The target is a bacterial DUF951 domain-containing protein. Its site spans strands and loops where hydrophobic side chains lie among arginines.

Target sequence: MGILPVQVGDYVMLRKPHACGENRWQVVRLGADVGLVCARCQRRILMPRDEFDRRLRRRLPEERQEGETSGD

Starting antibody Fv: VH: QVQLVQSGAEVKKPGASVKVSCKASGYTSTEYFIHWVRQAPGQGLEWMGYIVSQVNLKNYHQNFKDRVTMTRDTSISTAYMELSRLRSDDTAVYYCARDDLFTEIEGFFDPWGQGTTVTVSS VL: DIVMSQSPSSLSASVGDRVTITCKSSQSITRDDDGKNVLAWYQQKPGKSPKLLIYWASTRLSGVPDRFSGSGSGTDFTLTISSLQPEDFATYYCQQKLNGTTFGQGTKLEIK

This is the structural model for those sequences.
């Protein structure tokens, strides 16, 4: 099976969530480095493409334009 | 180098909508957030939301979620904030502000636009 | 929302004075994964837009005079102006960005 292509704007999950507990990341840069922004806390990371490919758990289904909020 | 230039002052009646523009110039990077912050007369700063310049990622504060729409036109490096169903307490100066994605100052606002005064009165 | 409380709300001082403004968050704004304090200070003069002075609680933006300094961690933060100049009379805001974005209510610094 081939790896599904990831595009700028896609939401992905990584193998482990980061400290804020959220594991949805939006891809904002693709190249030699992959840029990601956490959907909850806006934490931003850059990682080498090879590292991203190893840490990627899955690409998520199309998200709503605005992230979901808990609260009302 | 980077400057944010906003559209001019607006006077509106209750129930109308306003659309404020924010044009970025003097830049080469497309990887930034545009945040919108408003300030009522004599009051502090109130964050409204953001849009990411290069992707269709948006996030609105719950207080504005049902009335605000943030959009962008990347061909002219311009972000927009539209606020609908205006009330008199929406009278404020509306600022756009830049938040660079992958720089040392990530998450903090530099620069700010000059502000757009919106007056809502009958 | 994380509430940011500044004190004092206003303050009168003379040129040359040392001024301290405090900002307290309703919960820690230290980011767990790298230990950074996700707090900034902005200056706003009447009729003008805010300008960033300090980010990561203590890092001065390039071009900001060194009489401005920031300190603190967790929930308690301080902006200090070591020797006030005439151009420093303004309103100062703290901002957290650990969870959402919220500003303090502002501290107005007036000439005595």
């Amino acid at each position: 099976m081939g790896i599904l292509p990831v595009q700028v704007g896609d939401y992905v999950m990584l193998r482990k969530p980061h400290a804020c507990g959220e594991n949805r990341w939006q891809v904002v840069r693709l190249g030699a480095d992959v840029g990601l922004v956490c959907a909850r806390c806006q934490r931003r990371i850059l990682m080498p493409r090879d590292e991203f490919d190893r840490r990627l758990r899955r690409r998520l289904p199309e998200e709503r334009q605005e992230g979901e909020t808990s609260g009302d | 180098q980077v400057q944010l230039v906003q559209s001019g002052a607006e006077v509106k009646k209750p129930g109308a909508s306003v659309k404020v523009s924010c044009k970025a110039s003097g830049y080469t990077s497309t990887e930034y957030f545009i945040h919108w912050v408003r300030q009522a007369p004599g009051q502090g700063l109130e964050w409204m939301g953001y849009i990411v310049s290069q992707v269709n990622l948006k996030n609105y504060h719950q207080n504005f979620k049902d009335r605000v729409t943030m959009t962008r036109d990347t061909s002219i490096s311009t972000a927009y904030m539209e606020l609908s169903r205006l009330r008199s307490d929406d009278t404020a100066v509306y600022y756009c502000a830049r938040d660079d994605l992958f720089t040392e100052i990530e998450g903090f606002f530099d620069p700010w636009g000059q502000g757009t005064t919106v007056t809502v009165s009958s | 929302d994380i509430v940011m409380s500044q004190s004092p709300s206003s303050l009168s001082a003379s040129v040359g004075d040392r001024v301290t403004i405090t900002c307290k968050s309703s919960q820690s704004i230290t980011r767990d994964d790298d230990g950074k304090n996700v707090l900034a200070w902005y200056q706003q003069k009447p009729g003008k837009s805010p300008k960033l002075l300090i980010y990561w609680a203590s890092t001065r933006l390039s071009g900001v005079p060194d009489r401005f300094s920031g300190s603190g961690s967790g929930t308690d933060f301080t902006l200090t102006i070591s020797s006030l100049q005439p151009e420093d009379f303004a309103t100062y805001y703290c901002q957290q960005k650990l969870n959402g974005t919220t500003f303090g209510q502002g501290t107005k610094l007036e000439i005595k």

Binder residues are marked HC (heavy chain) or LC (light chain) and numbered sequentially along each chain; unmarked residues are the target's. All structures and outcomes are computed, not measured. Each variant is made from, and compared with, the best design so far.

Problem: HC Leu57 in CDR-H2 rests against Gln26, LC Thr59 has no steady contact, and LC Lys97 lies near Arg44. True or false: HC Leu57His with LC Thr59Ser and LC Lys97Ser is predicted to bind less tightly.

Solution: False; predicted binding tightens, and the substitutions are kept. The pose shifts, HC His57 hydrogen-bonds to Gln26 and meets Ala39, and the LC Gly100 backbone bonds to Gln42. These bonds may help, as may removing a positive charge beside Arg44.

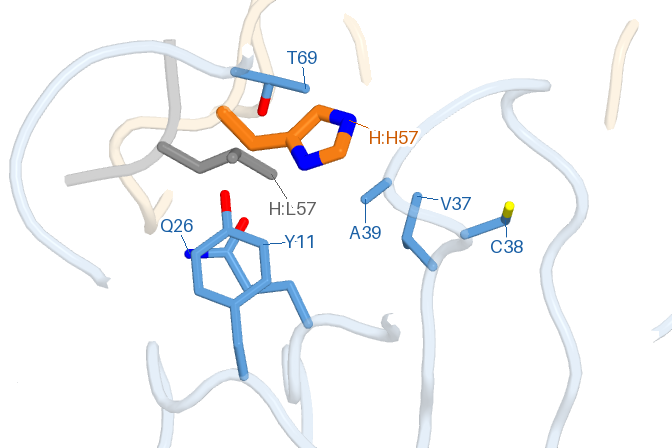
HC Leu57His near Gln26 and Ala39, with the old side chain gray, the new one orange and target residues blue. Only one of the repeated predictions is pictured each time, with dashes for its possible hydrogen bonds; the description keeps to bonds found in a majority of the models.

Problem: In CDR-H3, HC Asp99 salt-bridges Arg44 and HC Phe102 covers a patch including Val28, Gly35 and Leu46. LC Asp34 grazes Arg43. Would HC Asp99Thr, HC Phe102Met and LC Asp34Leu leave predicted binding unaffected?

Solution: No, predicted binding drops sharply, and no reliable pose emerges. Losing the salt bridge or the aromatic ring could be responsible.

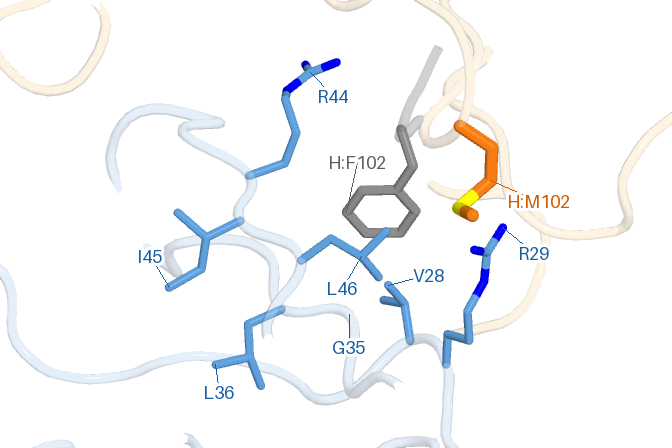
HC Phe102Met, laid onto the earlier pose, beside Val28, Gly35 and Leu46.

Problem: HC Glu31 in CDR-H1 salt-bridges Arg29, and HC Asn59 hydrogen-bonds to the Arg40 backbone. Do HC Glu31Trp and HC Asn59Tyr help or harm modelled binding?

Solution: They harm it greatly in the prediction, leaving the pose uncertain. Bulky rings may be poor replacements for these polar contacts.

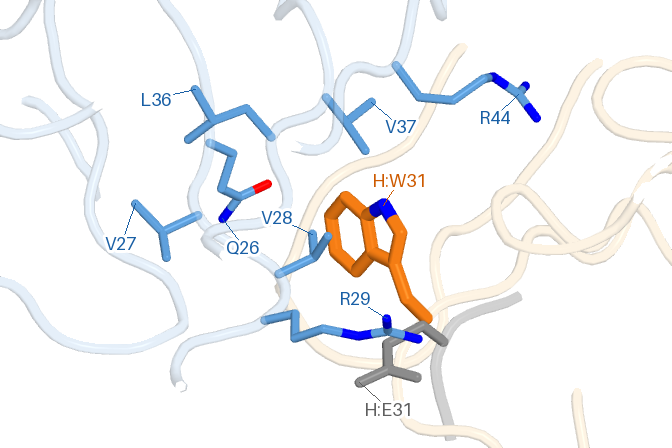
HC Glu31Trp, laid onto the earlier pose, near Val28 and Arg29.

Problem: In CDR-H2, HC Val52 brushes Val28, while HC Val55 lies against Gln26 and Val28. Are HC Val52Ile and HC Val55Thr expected to strengthen binding?

Solution: Yes, predicted binding improves, and both carry forward. In a shifted pose, HC Ile52 reaches Val37, HC Thr55 hydrogen-bonds to Gln26 and touches Gly9, and HC His57 bonds to Tyr11. Threonine plausibly suits this spot by offering a hydroxyl at valine's size.

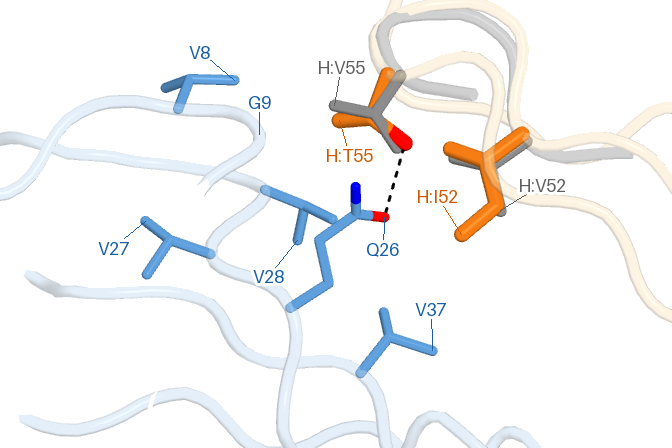
HC Val55Thr and HC Val52Ile with Gln26, Val28 and Val37.

Problem: HC Glu31 pairs with Arg29, HC Tyr50 contacts Gln42, HC Asp100 grazes Arg44, and LC Asp33 pairs with Arg43. True or false: HC Glu31Gln, HC Tyr50Ile, HC Asp100Trp and LC Asp33Glu loosen predicted binding.

Solution: True, computed binding is far weaker. HC Ile50 and LC Glu33 keep their partners, but HC Gln31 loses the salt bridge and HC Trp100 only skims Arg44. Removing negative charge near arginines is a likely cost.

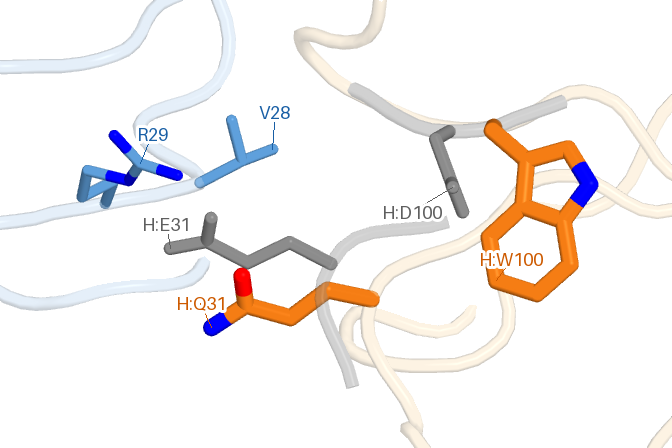
HC Glu31Gln and HC Asp100Trp, shown with Val28 and Arg29.

Problem: HC His57 hydrogen-bonds to Tyr11 and the Ala39 backbone, HC Phe102 covers its hydrophobic patch, and LC Arg31 sits against Arg43. Is it true that HC His57Arg, HC Phe102Gln and LC Arg31Asp leave predicted binding unaffected?

Solution: No, predicted binding falls steeply, with no dependable pose. Lost packing and hydrogen bonds probably outweigh any relief of repulsion at Arg43.

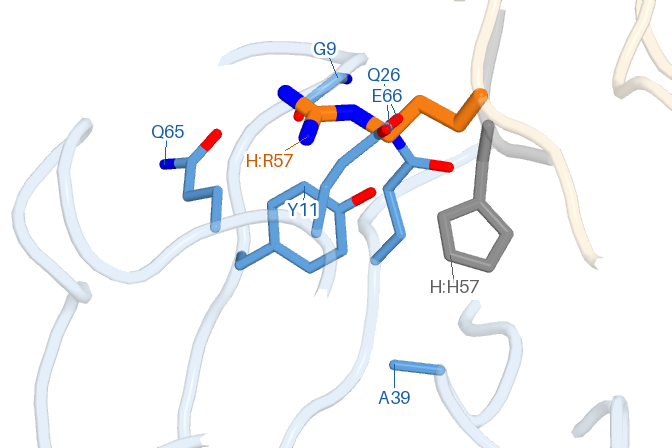
HC His57Arg, laid onto the earlier pose, near Tyr11, Gln26 and Ala39.

Problem: HC Phe102 lies over Gly35 and its neighbours, and LC Leu98 brushes Cys41. Do HC Phe102Ser and LC Leu98Tyr help or harm?

Solution: They harm predicted binding severely, and the complex cannot be placed reliably. Serine is probably too small and polar to replace the ring, though the tyrosine may contribute.

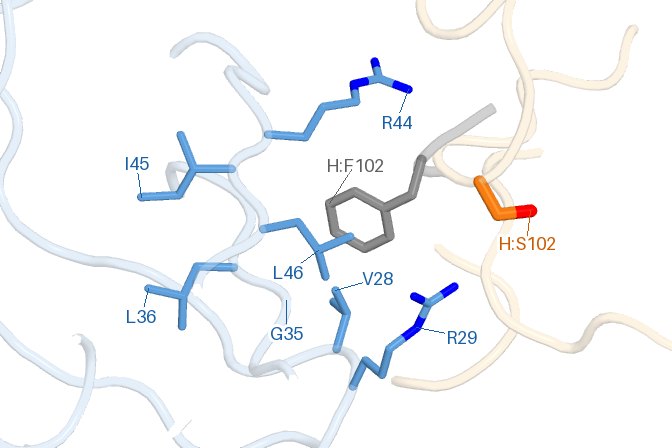
HC Phe102Ser, laid onto the earlier pose, facing Val28, Gly35 and Leu46.

Problem: HC Tyr50 rests on Gln42, and HC Thr55 hydrogen-bonds to Gln26. Are HC Tyr50Gln and HC Thr55Gln likely to strengthen modelled binding?

Solution: No, they are predicted to weaken it. The pose shifts, HC Gln50 hardly reaches Gln42, and HC Gln55 packs without the hydrogen bond. Either loss could matter.

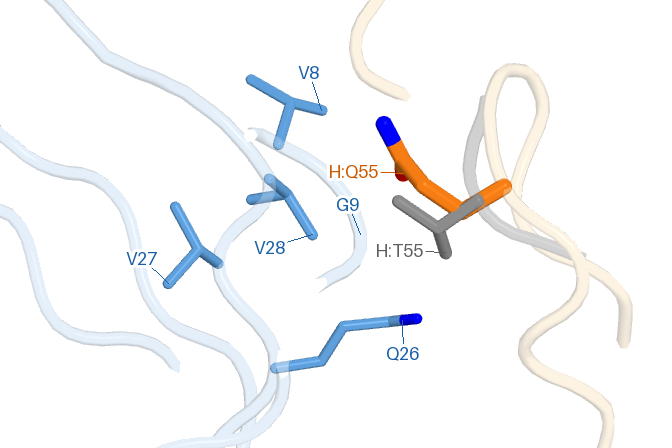
HC Thr55Gln beside Val8, Gln26 and Val28.

Problem: LC Arg31 in CDR-L1 meets the like-charged Arg43, and LC Ser97 in CDR-L3 grazes Gln42. True or false: LC Arg31Tyr with LC Ser97Arg is predicted to bind less tightly.

Solution: False; predicted binding is roughly equal, and neither is kept. LC Tyr31 contacts Arg43 without repulsion, while LC Arg97 leans on Gln42 but brings positive charge near Arg44. The effects may cancel.

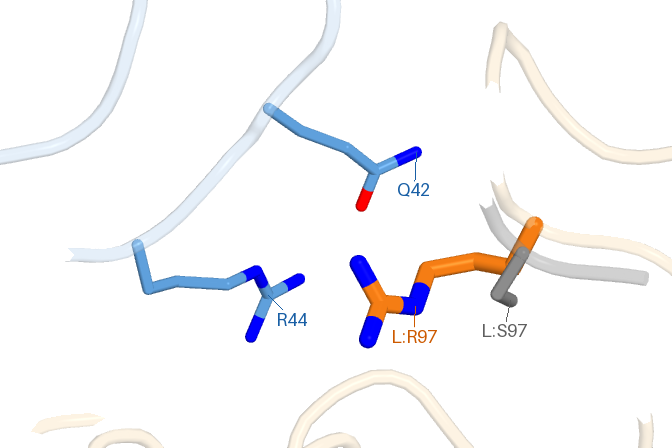
LC Ser97Arg with Gln42 and Arg44.

Problem: HC Gln54 contacts Val8, and HC Phe102 sits among Val28, Arg44 and Leu46. Would HC Gln54Leu and HC Phe102Ile leave computed binding unchanged?

Solution: No, computed binding drops greatly, without a trustworthy pose. Hydrophobicity alone may not replace a flat ring, although neither substitution is tested separately.

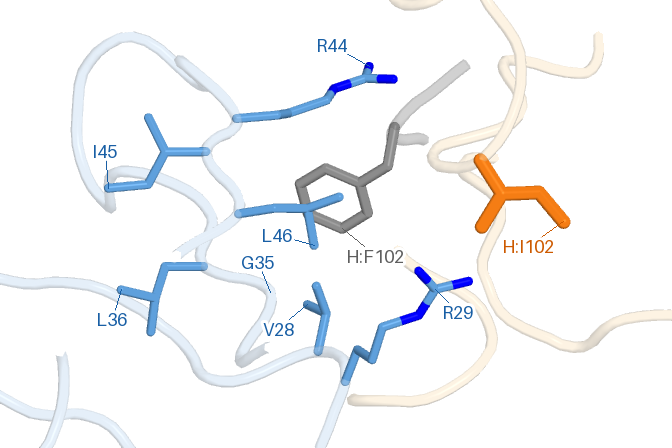
HC Phe102Ile among Val28, Arg44 and Leu46.

Problem: HC Phe33 in CDR-H1 contacts Val37, Gln42 and Arg44, while HC Thr55 bonds to Gln26 and HC His57 to Tyr11. Do HC Phe33Glu, HC Thr55Tyr and HC His57Glu help or harm?

Solution: They do great harm to predicted binding, and the pose is unresolved. Lost ring packing and crowding at HC position 55 are possible causes.

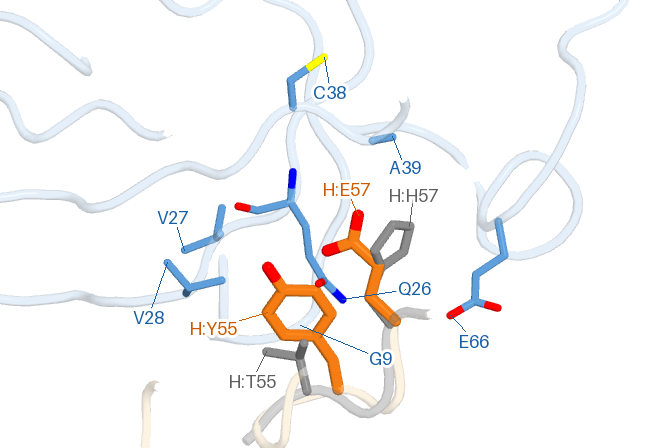
HC Thr55Tyr and HC His57Glu, laid onto the earlier pose, near Gln26, Val28 and Ala39.

Problem: HC Phe33 lies against Val37, Gln42 and Arg44, and HC Thr55 against Gly9, Gln26 and Val28. Are HC Phe33Tyr and HC Thr55Leu expected to strengthen binding?

Solution: No, predicted binding is much weaker, with no reliable pose. Leucine cannot supply threonine's hydrogen bond, and tyrosine's hydroxyl may not fit.

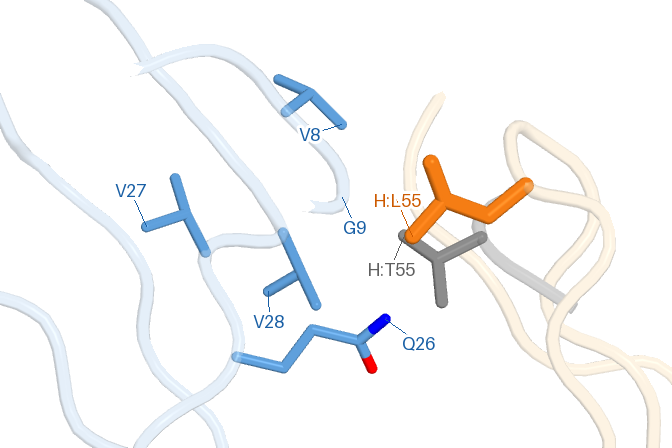
HC Thr55Leu beside Gly9, Gln26 and Val28.

Problem: HC His57 bonds to Tyr11 and Ala39, HC Asp100 skims Arg44, HC Ile105 lacks steady contact, and the LC Gly100 backbone bonds to Gln42. True or false: HC His57Phe, HC Asp100Pro, HC Ile105Lys and LC Gly100Leu weaken predicted binding.

Solution: False; modelled binding is about the same, and the variant is set aside. HC Phe57 keeps the packing but loses the hydrogen bonds. LC Leu100 touching Cys41 and an HC Pro100 backbone bond to Arg44 may compensate.

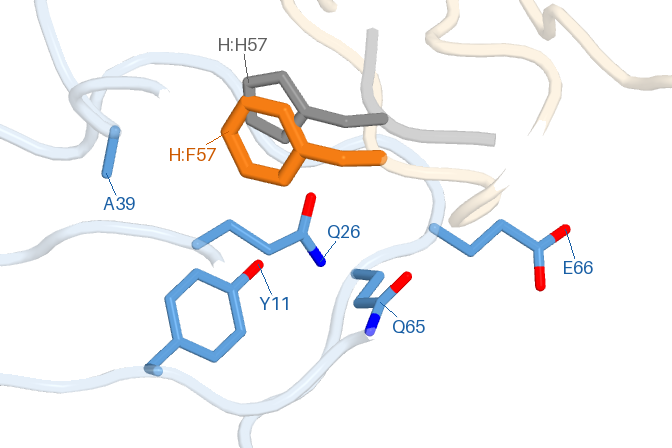
HC His57Phe with Tyr11, Gln26 and Ala39.

Problem: HC Gln54 touches Val8, and LC Gly100 in CDR-L3 bonds to Gln42 through its backbone. Is it true that HC Gln54Ile and LC Gly100Leu leave predicted binding unaffected?

Solution: No, predicted binding rises, and both are kept. LC Leu100 retains that bond, adding packing and a backbone-to-backbone hydrogen bond with Cys41. HC Ile54 gives Val8 a nonpolar partner. Either could explain the gain.

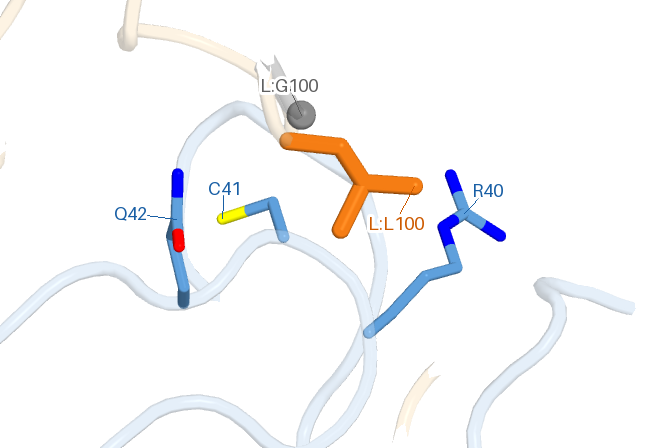
LC Gly100Leu beside Arg40, Cys41 and Gln42.

Problem: HC Ser53 and HC Asp100 now have no steady contacts, HC Glu106 in CDR-H3 rests against Arg44, and LC Asp32 against Ala19. Do HC Ser53Ile, HC Asp100Pro, HC Glu106Asp and LC Asp32Glu help or harm?

Solution: They help predicted binding, and all carry forward. HC Asp106 salt-bridges Arg44, perhaps because the shorter side chain places its charge better, and HC Ile54 reaches Val28. LC Glu32 only brushes Ala19, and contacts reveal no role for the other two.

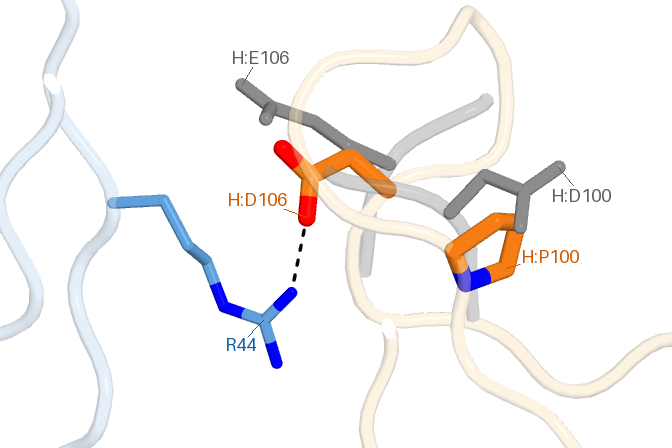
HC Glu106Asp and HC Asp100Pro with Arg44.

Problem: HC Ile54 contacts Val8 and Val28, HC Asn59 bonds to the Arg40 backbone, and LC Leu100 engages Cys41 and Gln42. Are HC Ile54Val, HC Asn59Asp and LC Leu100Phe likely to strengthen modelled binding?

Solution: No, the prediction is neutral, and none is kept. Their contacts with Val8, Arg40 and Cys41 disappear, while HC Glu31 gains packing against Arg29. The contacts do not explain why this costs so little.

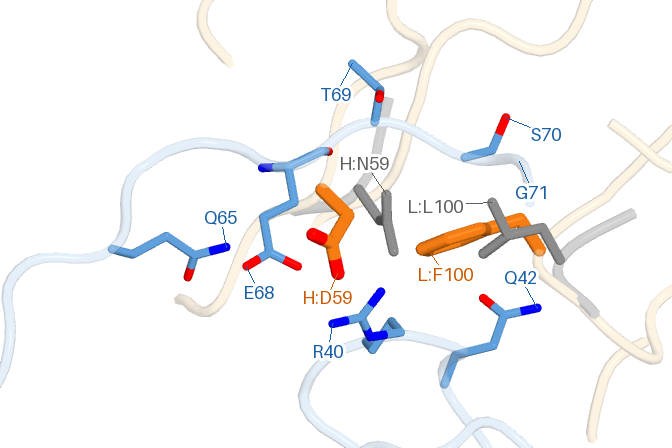
LC Leu100Phe and HC Asn59Asp near Arg40 and Gln42.

Problem: HC Ile54 sits against Val8 and Val28, and LC Asp33 salt-bridges Arg43. True or false: HC Ile54Trp with LC Asp33Glu is predicted to bind less tightly.

Solution: True, predicted binding weakens. HC Trp54 bonds to the Val28 backbone but leaves Val8, and LC Glu33 scarcely meets Arg43. Glutamate keeps that bridge in an earlier variant, so its length alone is unlikely to explain the loss.

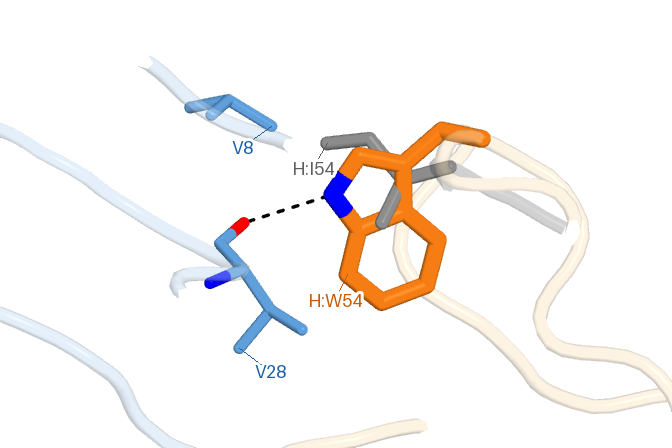
HC Ile54Trp with Val8 and Val28.

The best design overall carries HC Val52Ile, HC Ser53Ile, HC Gln54Ile, HC Val55Thr, HC Leu57His, HC Asp100Pro and HC Glu106Asp, with LC Asp32Glu, LC Thr59Ser, LC Lys97Ser and LC Gly100Leu. Its interface is confidently modelled, and its predicted binding is far better than the starting design's.

Final sequence: VH: QVQLVQSGAEVKKPGASVKVSCKASGYTSTEYFIHWVRQAPGQGLEWMGYIIIITNHKNYHQNFKDRVTMTRDTSISTAYMELSRLRSDDTAVYYCARDPLFTEIDGFFDPWGQGTTVTVSS VL: DIVMSQSPSSLSASVGDRVTITCKSSQSITREDDGKNVLAWYQQKPGKSPKLLIYWASSRLSGVPDRFSGSGSGTDFTLTISSLQPEDFATYYCQQSLNLTTFGQGTKLEIK

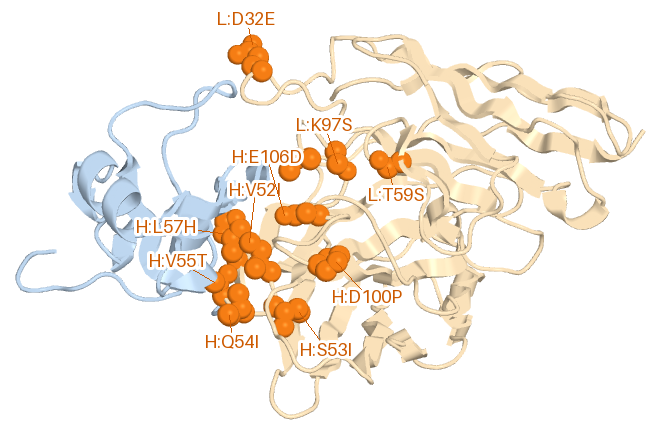
The final complex, with the target pale blue, the binder pale orange and side chains that differ from the start as orange spheres.

Because substitutions always come in groups, individual roles remain inferences. The predictions favor acids facing the target's arginines: HC Glu31 at Arg29, LC Asp33 at Arg43, and HC Asp99 and HC Asp106 at Arg44. They also favor HC Phe33 and HC Phe102 against the strands, since every variant replacing either fares far worse.

Around this core, they favor aliphatic packing from HC Ile52, HC Ile54 and LC Leu100, with hydrogen bonds from a small HC Thr55 and from HC His57, where phenylalanine also seems tolerated. They argue against removing the core rings, enlarging HC position 55, or neutralizing the acids that pair with arginines.